# Shaping a nanobody against a Vibrio SnoaL-like domain protein

The target is a SnoaL-like domain protein from Vibrio: MTTYRNFVRTLYNAVDAKDTQALAELLHPDVSFVFSNSDPVKGIDSVLAINAQFFTTIHSMSHSFYGIYEDGDDLMCDGQVSYIRLDGTPHKANFATVLRLQDGLIREYRIYADLSGL

The starting nanobody, numbered sequentially rather than by an antibody scheme: QVQLQESGGGLVQPGGSLRLSCAASGFTPSVIYDYWVRQAPEKGLEWVSVIRLRSGRIYYADSVKGRFTVSRDNAKNTLYLQMNSLKPEDAAQYYCAKFVTLPSGTVETVRGQGTQVTVSS

Predicted structure:
């Protein structure tokens, strides 16, 4: 397995575990985070805060991949995320993620998913 | 709640050195990372350096690499920033901060009041 696949899997293992410390190890301090059409969130502290807040709104999540792709410092993946809401009901969404690395850390973090039904 | 107090700022000539200190007191929640940021009058908040608690990995902004060194003394509960070869562009209010996980599972930044660094010829 190539290092770029391990990187993407490490990222989503941290996210699925709601592990903010593990996530912090992967982010560049100047990271830019974009979810779908939302305005960018900039800076590692802000990105961790918005993700940690999201983690509190759901019981659990599990990402699975259709594919993981690489071109230089650009990593990409697509797949499906399965959520369990706080009330115990399930929800699924398709997702795609584009990452740009700098110094082995996520400098740009773009997620494309429709979570309007969550 | 942890409280942070910066010290060691002041006036220095270009090429000079300063060492900033950040003393932490009170109960410290689970720390994700320690860091220094700075704010100059006509610029936004700029990351200077980060120490990640789990790995110990240290990152520096490109503007300070090779000139600044961050360190911590866990016995004294103190974070340091050694600033060498200071430039006028380094003049700013410097803040230390901790990014922490609270018992609730949420996260927050704890930041001190800052210490002023002035560089003038």

Every structure and binding effect described here is computed, and none is measured.

## The CDR2 and CDR3 loops

What does R54Y do in the nanobody's CDR2?

Prediction: The mutant binds more weakly in the calculation than the starting design, our initial reference. Tyrosine replaces a positive charge with a neutral ring, but neither design can be placed reliably on the target, so no contact explains the drop. Arg54 stays.

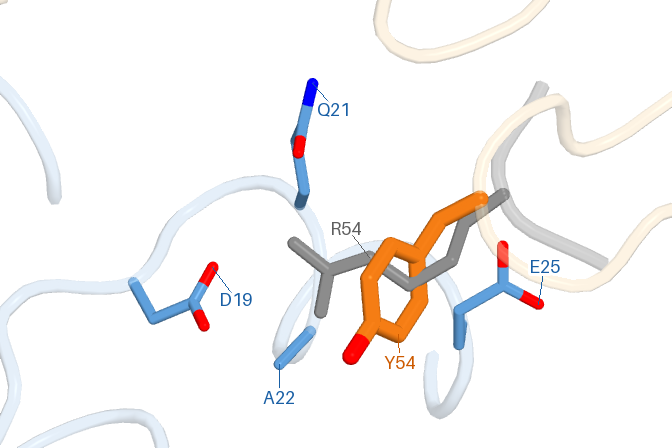
R54Y near target Asp19, Gln21, Ala22 and Glu25, with the old side chain in gray, the new one in orange and target residues in blue. In every panel, a dashed line is a polar contact in that particular model; the discussion ignores those that don't recur across predictions.

How does the same exchange fare farther along CDR2, as R57Y?

Prediction: Computed binding is about the same. The pose is uncertain with either side chain, which leaves little to interpret, and the reference keeps Arg57.

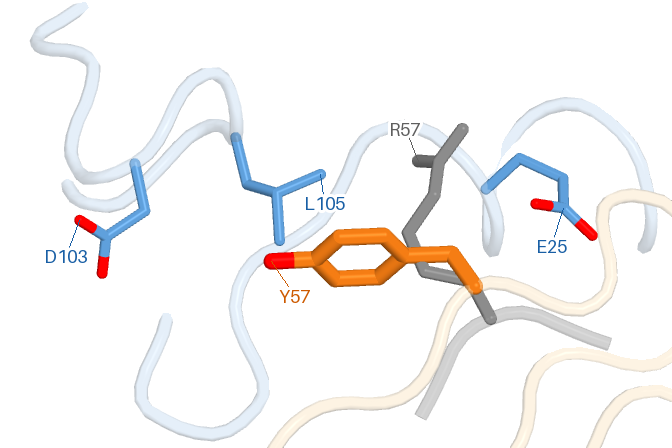
R57Y with target Glu25, Asp103 and Leu105.

What about R52I, which puts a branched hydrocarbon in CDR2?

Prediction: This substitution is disfavored by the calculation. Isoleucine has neither arginine's charge nor its side-chain hydrogen bond donors, but without a dependable pose for either design, the cause is unclear. Arg52 is retained.

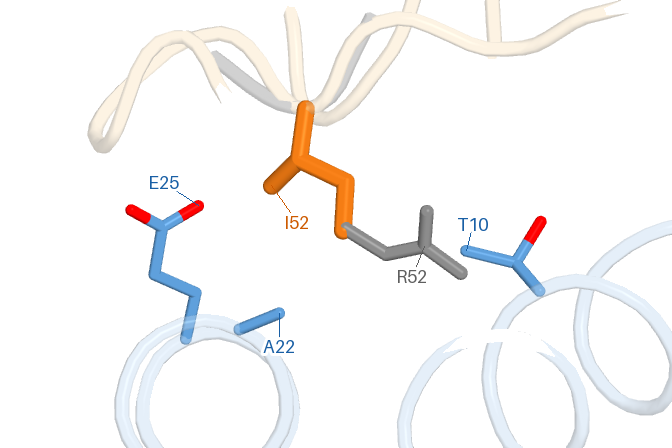
R52I with target Thr10, Ala22 and Glu25, the old binder overlaid on the new pose.

Does F99H in CDR3 make a difference?

Prediction: Computed binding goes down. Histidine is a smaller, more polar ring than phenylalanine, though again neither model is certain enough to tie the loss to a contact. Phe99 remains.

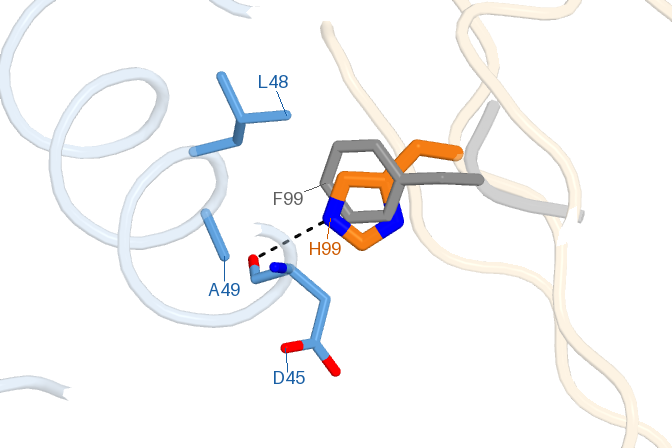
F99H beside target Asp45, Leu48 and Ala49.

What happens two residues later, with T101Q?

Prediction: The mutant is predicted to bind more tightly. Where the starting design has no settled placement, this one has a credible pose, with binder Gln101 hydrogen bonding to target Thr20 in a helix. Glutamine carries its polar group farther from the backbone than threonine does, and that reach may help locate the loop. T101Q joins the reference.

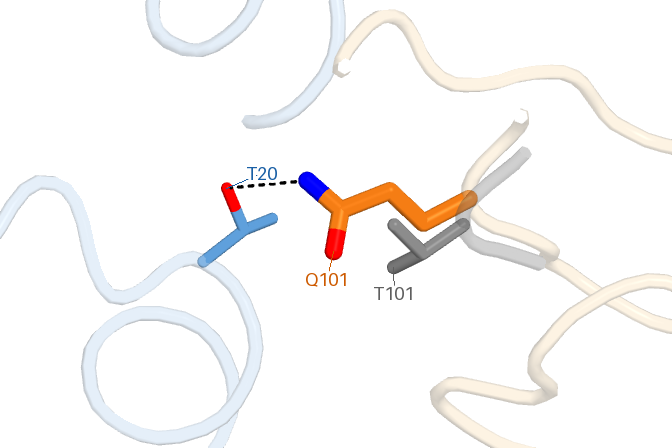
T101Q and target Thr20.

## CDR1 and the target's helices

How does V31H in CDR1 compare with this new reference?

Prediction: Expected affinity is essentially unchanged. Both valine and histidine hydrogen bond to target Gln21 through their own backbone, which probably explains why the side chain matters little. Binder Tyr33 picks up a contact with target Leu48, to no evident benefit. Val31 stays.

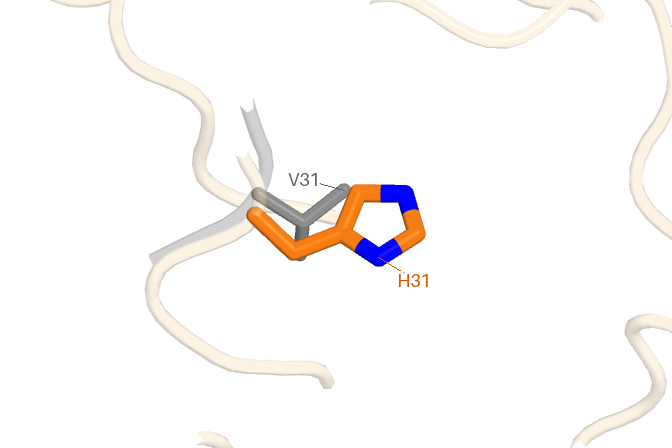
V31H, with no target residue near enough to be drawn.

What is the effect of Y33L in the same loop?

Prediction: Computed binding goes up sharply. Binder Tyr33 rests against target Ile44 and hydrogen bonds to both the backbone and side chain of target Asp45. Leucine keeps only the Ile44 contact.

Other parts of the interface shift too. Binder Val50 meets target Pro29, and binder Arg57 gains a salt bridge with target Glu25 and a hydrogen bond to its backbone. Meanwhile, the hydrogen bonds from binder Gln101 to target Thr20 and from binder Thr109 to target Asp45 disappear. A plausible reading is that a smaller nonpolar side chain fits Ile44 while letting CDR2 settle against the target, a gain worth more than the lost bonds. Y33L is carried forward.

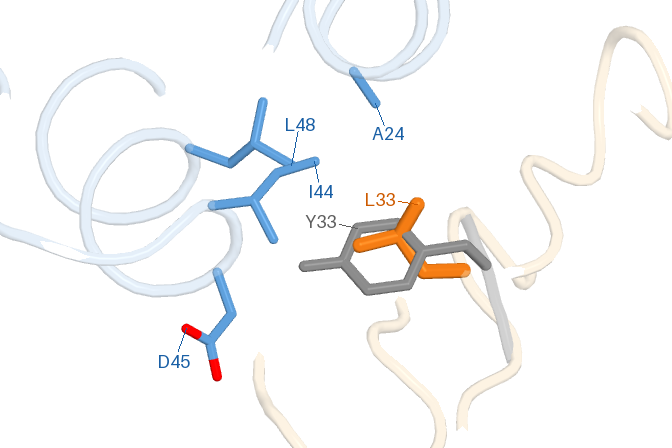
Y33L among target Ala24, Ile44, Asp45 and Leu48.

## The three loops across the helical face

With Leu33 and Gln101 in the binder, what does R52I do?

Prediction: The mutant is a far poorer predicted binder. In the reference, binder Arg52 hydrogen bonds to the backbone of target Ala24 and Leu27 and lies against Glu25. With isoleucine, the nanobody no longer has a reliable pose. This stretch of target backbone seems to need a hydrogen bonding partner, which a hydrocarbon cannot supply. The reference keeps Arg52.

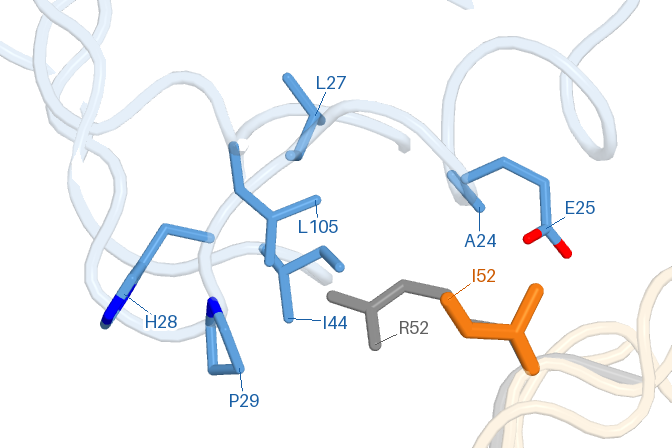
R52I overlaid on the earlier design's pose, with target residues including Ala24, Glu25 and Leu27.

Does moving a side-chain branch matter, as in the CDR1 substitution I32L?

Prediction: The change is expected to reduce affinity. Both isomers touch target Thr20 and Gln21, but the mutant loses the backbone hydrogen bond from binder Val31 to target Gln21. Binder Arg57 also gives up its salt bridge and hydrogen bond with target Glu25. Leucine's different shape may nudge the loops out of position, and Ile32 is kept.

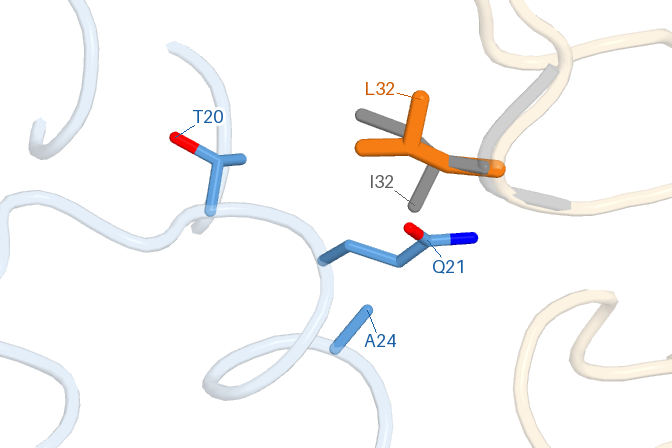
I32L next to target Thr20, Gln21 and Ala24.

What follows from V107M in CDR3?

Prediction: It is strongly disfavored by the calculation. Binder Val107 sits against target Ala49 and Ala52, and the longer methionine keeps those contacts while reaching target Thr20. However, binder Ile32 loses touch with Thr20, and binder Arg54 loses its hydrogen bond to target Gln21 and its contact with Ala22. The extra length may crowd a site that CDR1 already uses. Methionine is not adopted.

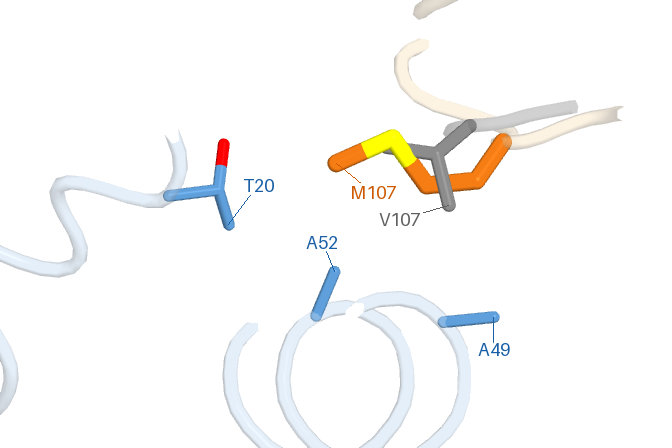
V107M with target Thr20, Ala49 and Ala52.

How does CDR1 respond to L33Q?

Prediction: Computed binding falls steeply. Binder Leu33 nestles against target Ile44, whereas the glutamine mutant cannot be positioned with confidence. The two side chains are broadly similar in size, so the likely problem is a polar amide facing a hydrophobic surface. Leu33 stays.

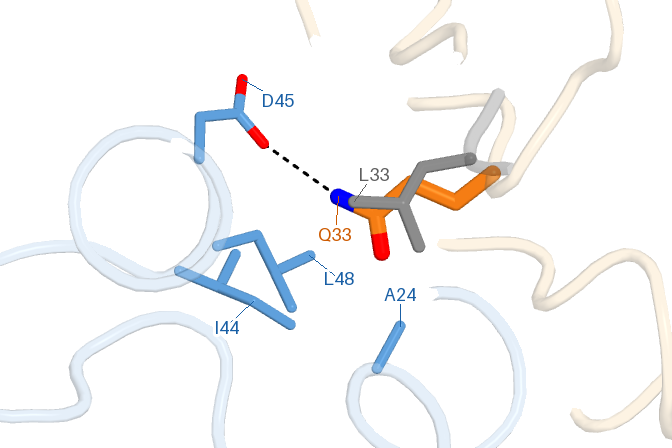
L33Q near target Ala24, Ile44, Asp45 and Leu48.

What does an aromatic ring do in CDR2, with R52Y?

Prediction: The calculation has no clear preference. Binder Tyr52 preserves arginine's hydrogen bond to the backbone of target Leu27 and its contact with Glu25. It trades the bond to target Ala24 for packing against Ala24 and Ile44, and the backbone of binder Arg54 gains a hydrogen bond to target Glu25. These changes appear to balance, and the reference is unaltered.

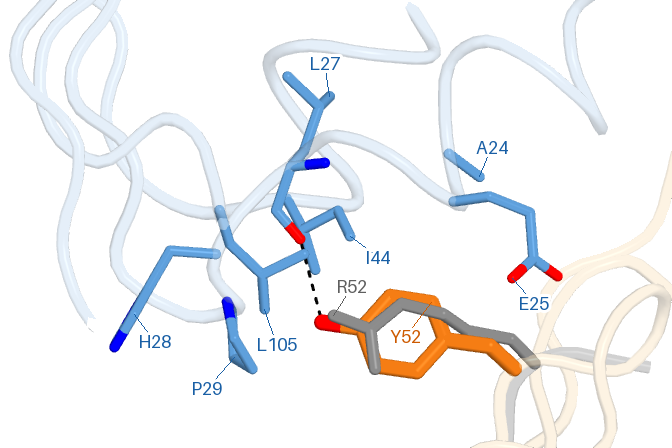
R52Y with target residues including Ala24, Glu25, Leu27 and Ile44.

And what about a ring two positions along, with R54W?

Prediction: The mutant is predicted to bind much more weakly. Binder Arg54 forms a salt bridge with target Asp19, hydrogen bonds to Gln21 and lies along Gln21 and Ala22. Tryptophan covers target Gln21, Ala22 and Glu25 but makes neither polar interaction, and binder Val31 loses its backbone bond to Gln21. Added surface apparently cannot replace a matched charge, a reading that also fits R54Y. Arg54 remains.

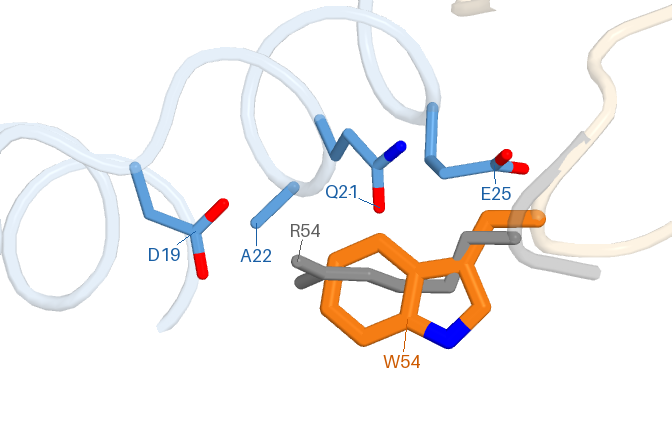
R54W beside target Asp19, Gln21, Ala22 and Glu25.

How does tryptophan fare in CDR1, as L33W?

Prediction: Expected affinity drops a long way. The reference has binder Leu33 against target Ile44, but the mutant has no trustworthy pose. Tryptophan is largely hydrophobic, so bulk is the likelier fault. Together with tyrosine and glutamine, it suggests that this site needs both moderate size and nonpolar character. Leu33 is retained.

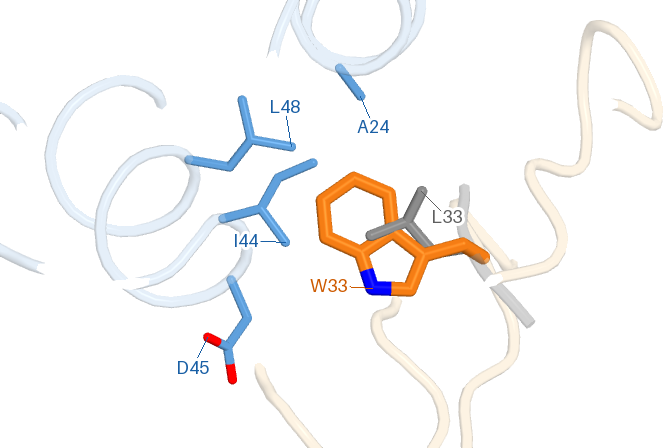
L33W among target Ala24, Ile44, Asp45 and Leu48.

## CDR3 by target Ala49, CDR2 by target Leu27

What does V107T do in CDR3?

Prediction: This mutant is a better predicted binder. Threonine resembles valine in shape, with a hydroxyl replacing one methyl group, and it only grazes target Ala49 and Ala52 where valine sits against them. Binder Gln101 regains its hydrogen bond to target Thr20, while binder Arg54 loses its bond to target Gln21. The local contacts do not explain the gain, though a lighter touch may let CDR3 sit more comfortably. V107T enters the reference.

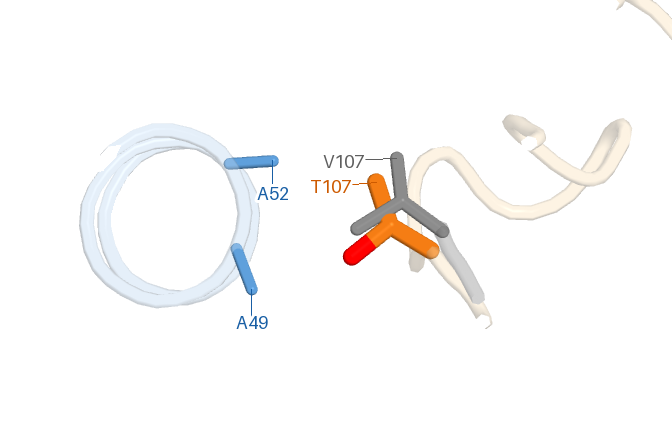
V107T facing target Ala49 and Ala52.

With Thr107 in the binder, how does R52Y compare?

Prediction: The substitution is expected to enhance affinity. As before, tyrosine keeps the hydrogen bond to the backbone of target Leu27, gives up arginine's bond to Ala24, and lies against Ala24, Glu25 and Ile44. Binder Arg54 recovers its hydrogen bond to target Gln21 and engages Glu25 through packing and a backbone hydrogen bond. In exchange, binder Val31 loses its bond to target Gln21, and binder Arg57 loses its salt bridge and hydrogen bond with target Glu25.

The same substitution is neutral alongside binder Val107, so its predicted value depends on a residue in another loop. The restored Arg54 bond may be part of the reason. R52Y is kept.

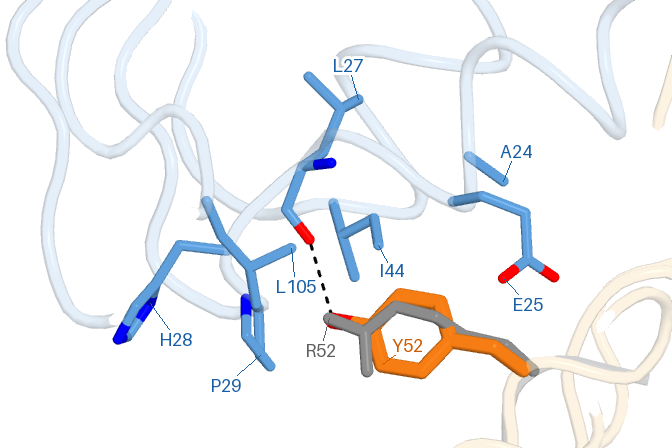
R52Y in the Thr107 binder, with target residues including Ala24, Glu25, Leu27 and Ile44.

## The whole interface

The best design overall carries Y33L, R52Y, T101Q and V107T. It is a far better predicted binder than the start, and its interface is modelled with confidence.

Its sequence is: QVQLQESGGGLVQPGGSLRLSCAASGFTPSVILDYWVRQAPEKGLEWVSVIYLRSGRIYYADSVKGRFTVSRDNAKNTLYLQMNSLKPEDAAQYYCAKFVQLPSGTTETVRGQGTQVTVSS

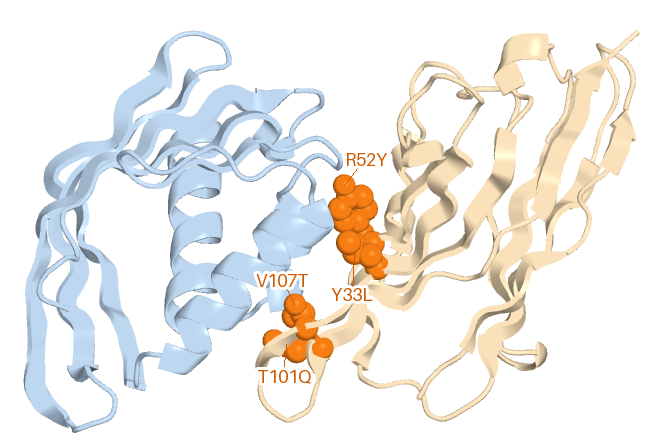
The final complex, with the target in pale blue, the binder in pale orange and the side chains that differ from the start as orange spheres.

In CDR1, the predictions favor a medium-sized aliphatic residue, Leu33, against target Ile44, and isoleucine over leucine at binder position 32, against target Thr20 and Gln21. In CDR2, they favor a long hydrogen bond donor at position 52 for the backbone of target Leu27, with tyrosine preferred once binder Thr107 is present. Position 54 does best with arginine, whose charge pairs with target Asp19. In CDR3, they favor Phe99 against target Asp45, Leu48 and Ala49, Gln101 reaching target Thr20, and a compact threonine at 107.

Unchanged binder residues complete the modelled interface, although their individual contributions are not established. Tyr35 hydrogen bonds to target Asp45, and Ser55 to target Glu25. Val50 and framework Trp47 cover target Pro29, with Trp47 also bonding to target Asp30. Arg57 and Tyr59 meet target Asp103 and Leu105, and Tyr59 also engages target His28 and Pro29.

On the binder, the predictions argue against a large ring or a polar amide at 33, isoleucine at 52, aromatic replacements at 54, histidine at 99 and a long methionine at 107. They favor side chains that match the local size and polarity of the target while leaving room for the neighboring loops, even when that means fewer contacts at the substituted position.